The target is a sugar phosphotransferase system protein from Commensalibacter.

Target sequence: MTRQVLFSADDFGLSVEVNEAIEIAHHRGVLNTANLMIGGAAAQDAIKRAKKMPNLKVGLHLVVIEGPAILPYSEIPSIINTDNQFPSDQLKMGIDYFFNKKKQYQLRREIKAQLQAFIDTGLALDHVDVHKHMHLHPSVGKMLIELCKKFNVRNIRVPHEPFKILMAIDKTNYKENFGNILVQYWTNILKYQLRRSNMRYLDWCFGLSWCGHMNFEKISKLLVNLPNGRSEIFFHPSISHTGLYQNLMPDYEPTRELETLCHPDLPKILQENNIIPITWDNVR

Starting minibinder sequence: GREERAKLLRKASRAAAARIRKAHAEGDADAKQDLKPFLSMFFYMFAQEFGGPDPEILRLHRETRSL

Predicted structure:
Amino acid sequence: MTRQVLFSADDFGLSVEVNEAIEIAHHRGVLNTANLMIGGAAAQDAIKRAKKMPNLKVGLHLVVIEGPAILPYSEIPSIINTDNQFPSDQLKMGIDYFFNKKKQYQLRREIKAQLQAFIDTGLALDHVDVHKHMHLHPSVGKMLIELCKKFNVRNIRVPHEPFKILMAIDKTNYKENFGNILVQYWTNILKYQLRRSNMRYLDWCFGLSWCGHMNFEKISKLLVNLPNGRSEIFFHPSISHTGLYQNLMPDYEPTRELETLCHPDLPKILQENNIIPITWDNVR
Amino acid sequence: GREERAKLLRKASRAAAARIRKAHAEGDADAKQDLKPFLSMFFYMFAQEFGGPDPEILRLHRETRSL
Repeated sequence: MTRQVLFSADDFGLSVEVNEAIEIAHHRGVLNTANLMIGGAAAQDAIKRAKKMPNLKVGLHLVVIEGPAILPYSEIPSIINTDNQFPSDQLKMGIDYFFNKKKQYQLRREIKAQLQAFIDTGLALDHVDVHKHMHLHPSVGKMLIELCKKFNVRNIRVPHEPFKILMAIDKTNYKENFGNILVQYWTNILKYQLRRSNMRYLDWCFGLSWCGHMNFEKISKLLVNLPNGRSEIFFHPSISHTGLYQNLMPDYEPTRELETLCHPDLPKILQENNIIPITWDNVR
Repeated sequence: GREERAKLLRKASRAAAARIRKAHAEGDADAKQDLKPFLSMFFYMFAQEFGGPDPEILRLHRETRSL
């Protein structure tokens, strides 16, 4: 049984500081996959960098909550505010996308627009993942699968983080609860939807429980305990803990996440544990 | 407030359960399969927001799971 790992970085396009960190981690570290926020404040800087790095696989980081839309308010007034921002209330959004046909229609238009905007960059669309994992919502997941087929992209992140492995590494921060059980249920539903639609996904995903705190000590222990199959480990690196990132995510440690991706012992740990680094090109 | 949000989730869960039962009674397997994940989602959302499962939402989930 083989163990394979895909190292990825979220928030490509959020700020120049994040974009620079991703470039550094690609050239000096283990990072070969990044997730572009096409509507991000520094998206054009990210696209320019990505075109100079043909071996960095770039996917769409779809934003449908807590961030900017790319369609104007006049076209999707039911799902964004006048500043073109999606709301952050996950409970209300979850209920609305179940009951409200107008909001469902406008959401579909926005998802299509983000996919098209990525294609218009000229970058190859490697994969899709979704901000705050909103594709676990059954309506969003269904829309995403339908639209991904039309855009001929078949690689989708499933945020299935195996709780038991994290408990073995860091017992003090984890307790078994109904939330963890239901998240596994939801990720299995998403995997089923993807399988019946001939979409591809990785078996495991790490970075949810330790989000913003993917330091070398934790990652070393995770790699030794990596489950069989294909795992994604996603990061939020930045060259500084100041400015925009500090304001949005004050609790994150993005410079330490960059240090982890670039750590000289990381390739040694992969080799010693027979863990094969991959990209989505290796998923068939 | 918290109480209002709890009432919204209970109402949404009752509506989802009613739709699942209707789809089951009509023999609409596709509609039934599409609706079940929503009740699971509402159950999870309540547990995350309020630190534990709601007894009514849990009951609704159990009653419709096998349909």

All structures and binding effects here are predicted rather than measured, so experiments could show something different.

The first variant, Leu8Tyr + Pro37Ile, ranks lower than the starting design. Before the change, binder Leu8 in helix 1 only grazes target Ile95, while Pro37 in helix 2 rests against target Pro138 and Ile189. Both replacements add bulk, which may be hard to accommodate, but the variant cannot be placed reliably on the target and neither mutation can be blamed alone. Both are dropped.

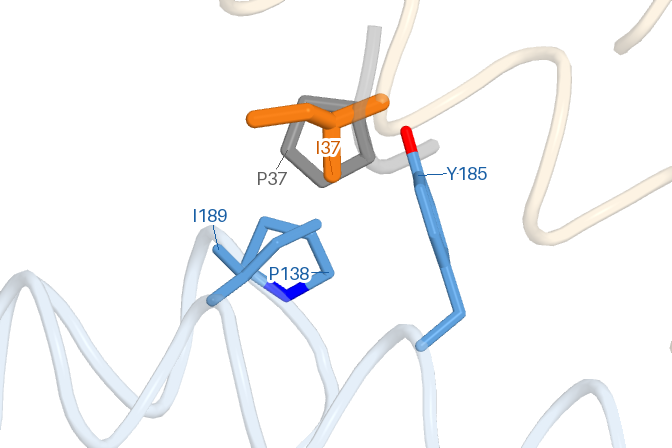
Binder Pro37Ile is shown with the old side chain in gray, the new one in orange, and target Pro138, Tyr185 and Ile189 in blue. In every panel, a dashed line is a polar contact in that particular model; a bond that most other predictions lack is treated as absent in the text.

Arg65Met outperforms the starting design in silico. The arginine, in a loop near the binder's C-terminus, has no stable partner, whereas methionine lies against target Tyr185. Elsewhere, binder Met45 gains contact with target Gly94, and binder Asp34 loses its salt bridge to target Lys142. A flexible, nonpolar side chain suits an aromatic ring, which plausibly explains the gain. This variant becomes the best design so far.

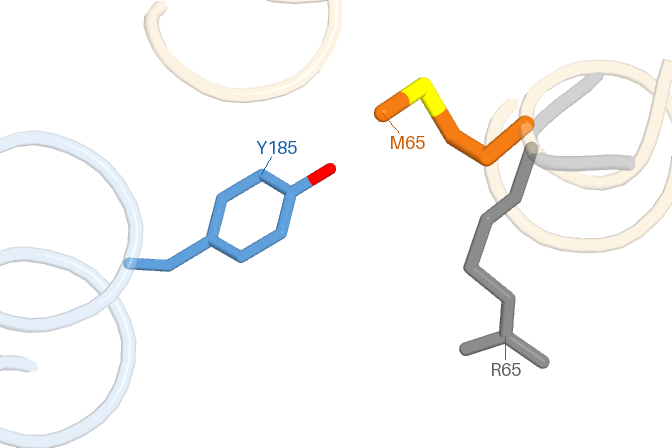
Binder Arg65Met is shown beside target Tyr185.

With Leu9Tyr, predicted affinity falls relative to the best design so far. Leucine at this helix 1 position touches target Leu91 and Ile95, but tyrosine keeps only Leu91. The flat ring may fit these aliphatic side chains less well, although contacts also change along binder helix 2, including a restored salt bridge from Asp34 to target Lys142. Leu9 stays.

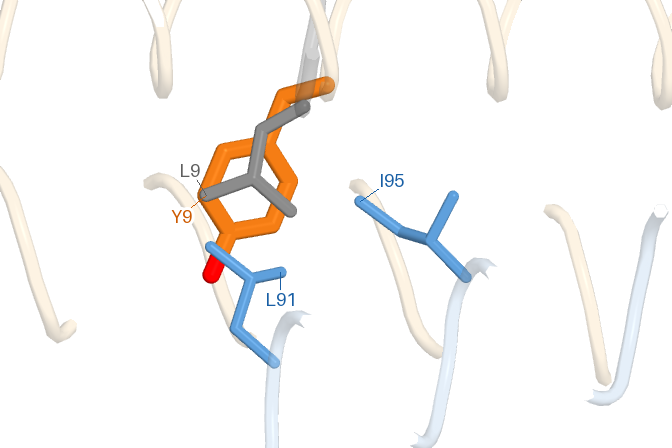
Binder Leu9Tyr is shown with target Leu91 and Ile95.

Arg5Tyr + Phe42Arg comes out far behind in the prediction. In the best design so far, Arg5 in helix 1 forms a salt bridge with target Asp89 and leans on target Leu91, while Phe42 in helix 2 meets target Ile95 and Phe98. The variant yields no dependable binding geometry. Removing a charge pair and pushing a charge into a hydrophobic patch could each be costly, and their effects cannot be separated here. Neither mutation is kept.

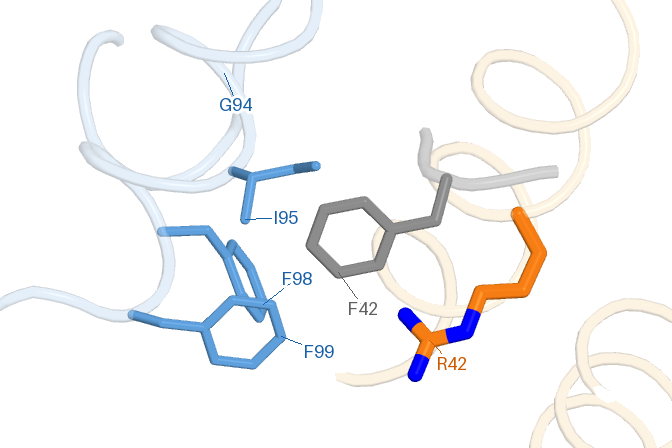
Binder Phe42Arg is shown among target Gly94, Ile95, Phe98 and Phe99.

Lys11Ala + Met45Arg also ranks far lower and is discarded. Binder Lys11 in helix 1 makes no lasting contact, whereas Met45 in helix 2 sits against target Leu91 and Gly94. The new complex is too uncertain to interpret. A charged arginine facing that nonpolar surface is the likelier cause, though a contribution from Lys11Ala cannot be excluded.

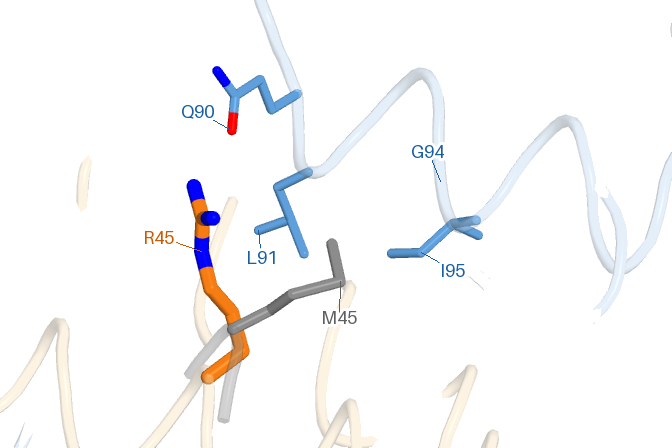
Binder Met45Arg is shown with target Gln90, Leu91, Gly94 and Ile95.

Predicted affinity falls sharply with Leu9Met + Ala12Val. These positions lie on one face of binder helix 1, where Leu9 contacts target Leu91 and Ile95, and Ala12 contacts target Phe99. Both remain hydrophobic, yet no reliable arrangement emerges. Valine is bulkier and less favorable in a helix than alanine, and methionine is more flexible than leucine, so either might disturb the fit. The pair is set aside.

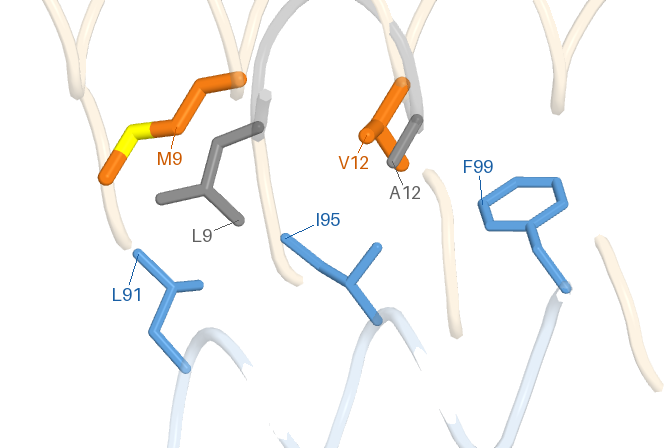
Binder Leu9Met + Ala12Val is shown with target Leu91, Ile95 and Phe99.

Leu9Tyr + Pro37Val comes out far ahead in the prediction. Binder Tyr9 again keeps target Leu91 and gives up Ile95. In helix 2, Val37 retains proline's contacts with target Pro138 and Ile189 and adds Tyr185. The binder also shifts, bringing its Leu8 onto target Leu91 and moving its Ala12 from target Phe99 to Ile95.

Since Leu9Tyr alone ranks lower on the same background, the gain points to Pro37Val, at least alongside Tyr9. Valine restores the backbone amide hydrogen that proline lacks, but so does isoleucine in the lower-ranked first variant, so side-chain size or the accompanying mutations probably matter too. Both Tyr9 and Val37 are carried forward.

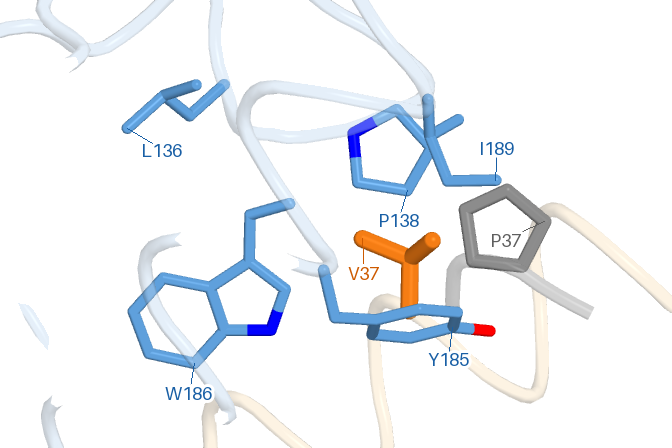
Binder Pro37Val is shown with target Leu136, Pro138, Tyr185, Trp186 and Ile189.

Val37Phe underperforms the new best design so far by a wide margin in silico. The ring keeps target Ile189 and reaches Trp186, but loses Pro138 and Tyr185. Nearby, binder Ser40 loses its hydrogen bond to target Trp186, and binder Met41 leaves target Leu136. This suggests that the site has room for a compact side chain and that a large one displaces its neighbors. Val37 remains.

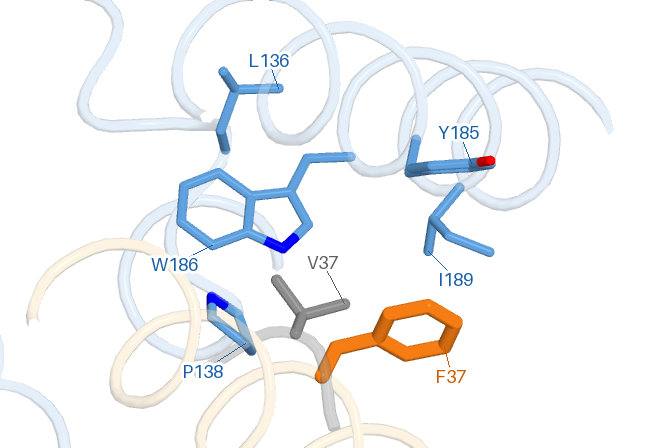
Binder Val37Phe is shown with target Leu136, Pro138, Tyr185, Trp186 and Ile189.

Tyr9Trp ranks far lower as well. Tyrosine at this helix 1 position contacts target Leu91, while the tryptophan variant has no well-defined placement on the target. The larger indole may not fit, though there are no new contacts to confirm this. Tyr9 is retained.

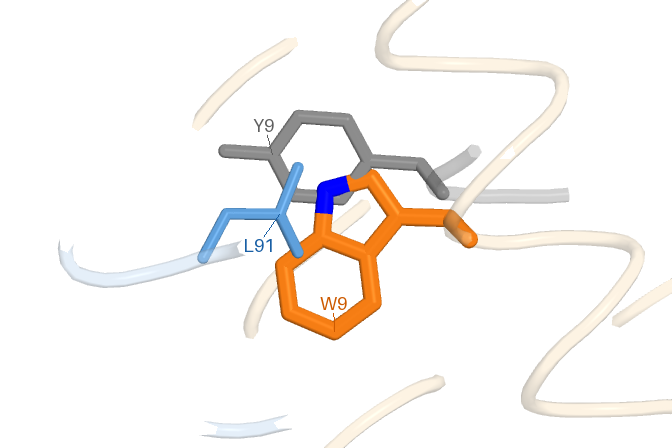
Binder Tyr9Trp is shown next to target Leu91.

Phe38Gln + His61Tyr comes out behind in the prediction. Binder Phe38 in helix 2 contacts target Ile95, Phe98 and Phe99; glutamine keeps only Phe98 of these and forms a hydrogen bond to target His137. In binder helix 3, His61 merely brushes target Phe178 and Leu182, whereas tyrosine settles against Phe178. The lost hydrophobic contact at position 38 may outweigh these gains, but the pairing leaves the cause open. Neither mutation goes forward.

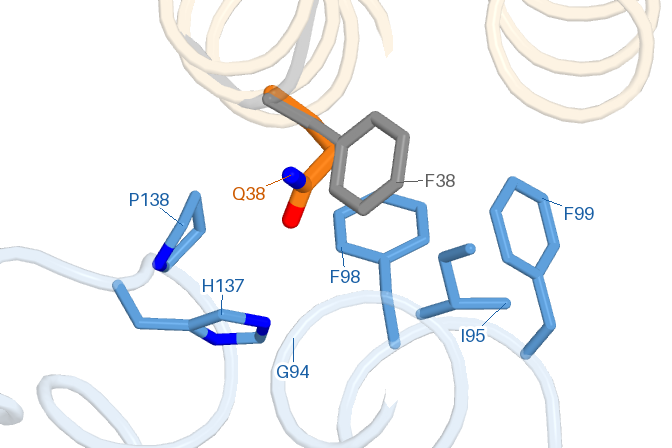
Binder Phe38Gln is shown with target Gly94, Ile95, Phe98, Phe99, His137 and Pro138.

Predicted affinity rises with His61Phe. Where histidine makes only glancing contact from helix 3, phenylalanine engages both target Phe178 and Leu182. A fully nonpolar ring appears to match this aromatic and aliphatic patch better than a polar imidazole does. Phe61 joins the best design so far.

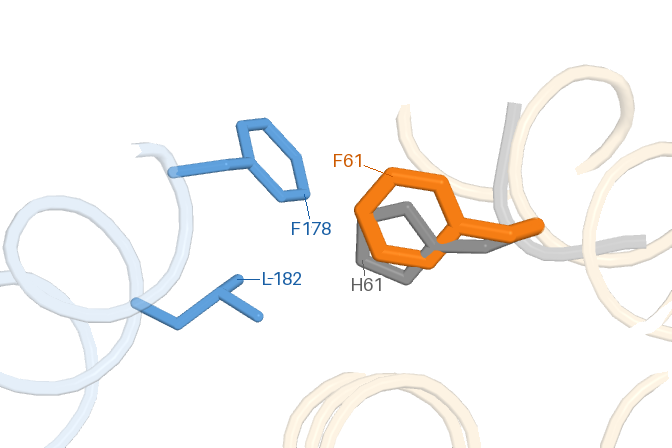
Binder His61Phe is shown beside target Phe178 and Leu182.

Leu35Ala + Phe38Met, both in binder helix 2, ranks higher still. Shortening Leu35 nearly removes its contact with target Phe98. Met38 keeps target Phe98 and exchanges Ile95 and Phe99 for His137 and Pro138, while binder Phe42 picks up Phe99. Some neighboring contacts disappear, including that of binder Val37 with target Tyr185. Flexible methionine may follow this surface more closely, perhaps using space freed by alanine, but the credit belongs to the pair. Both are kept.

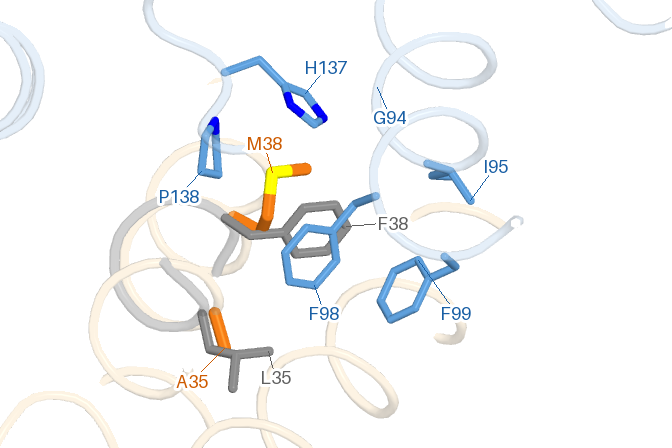
Binder Leu35Ala + Phe38Met is shown with target Gly94, Ile95, Phe98, Phe99, His137 and Pro138.

Ser40Lys underperforms in silico. The helix 2 serine forms a hydrogen bond to target Trp186, which lysine gives up to lie along target Tyr185. Binder Gln48 gains target Phe178, but binder Gln33, Met41 and Phe43 lose target Ile189, Leu136 and Phe178, respectively. A small hydrogen-bonding residue seems to suit this spot better than a long, charged one, and Ser40 stays.

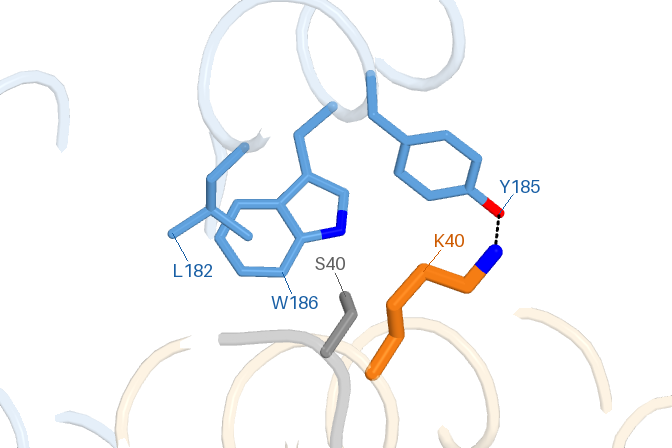
Binder Ser40Lys is shown with target Leu182, Tyr185 and Trp186.

Tyr9His ranks about level with the best design so far. Either ring contacts target Leu91 from helix 1, and binder Met41 gains target His137 without evident benefit. The smaller ring apparently does much the same job, and the mutation is not adopted.

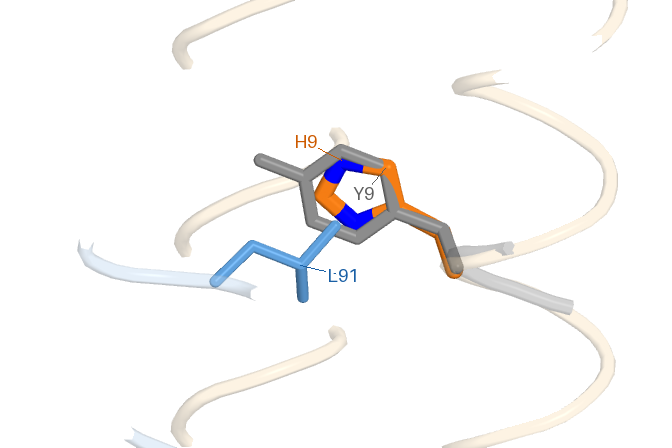
Binder Tyr9His is shown next to target Leu91.

The best design overall carries Leu9Tyr + Leu35Ala + Pro37Val + Phe38Met + His61Phe + Arg65Met. It ranks far higher than the starting design, and its interface is predicted with confidence.

Final sequence: GREERAKLYRKASRAAAARIRKAHAEGDADAKQDAKVMLSMFFYMFAQEFGGPDPEILRLFRETMSL

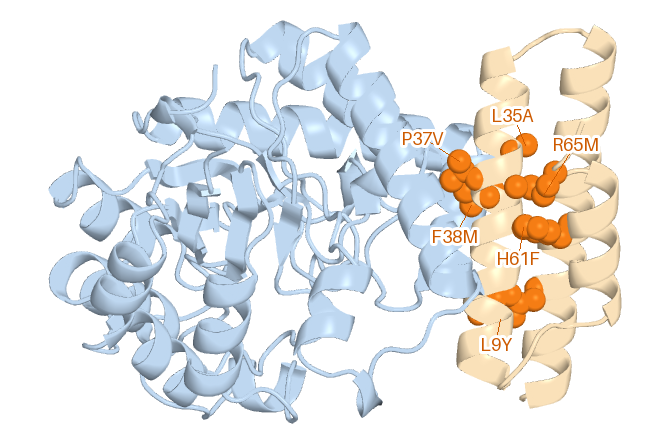
The whole final complex is shown with the target in pale blue, the binder in pale orange, and the side chains that differ from the start as orange spheres.

Against this target, the predictions favor a largely hydrophobic binding face with carefully sized side chains. Binder helix 2 carries most of the interface. It does best with compact Val37 against target Pro138 and Ile189, and with Met38, paired with Ala35, against target Phe98, His137 and Pro138. Nonpolar Phe42 and Met45 on the same helix cover the surface around target Leu91 and Ile95. Helix 1 shares that surface, with small Ala12 and either tyrosine or histidine at position 9, although tyrosine alone does not improve on leucine. Toward the binder's C-terminus, the predictions favor nonpolar residues that extend the interface: Phe61 against target Phe178 and Leu182, and Met65 against target Tyr185.

The favored design also holds polar links from binder Arg5 to target Asp89, binder Asp34 to target Lys142, and binder Ser40 to target Trp186. The clearest things to avoid in the binder are oversized rings, as with Trp9 or Phe37, and lysine in place of Ser40. With less certainty, because the evidence comes from paired mutations, the predictions also favor keeping positions 38, 42 and 45 hydrophobic, avoiding glutamine at the first and arginine at the other two.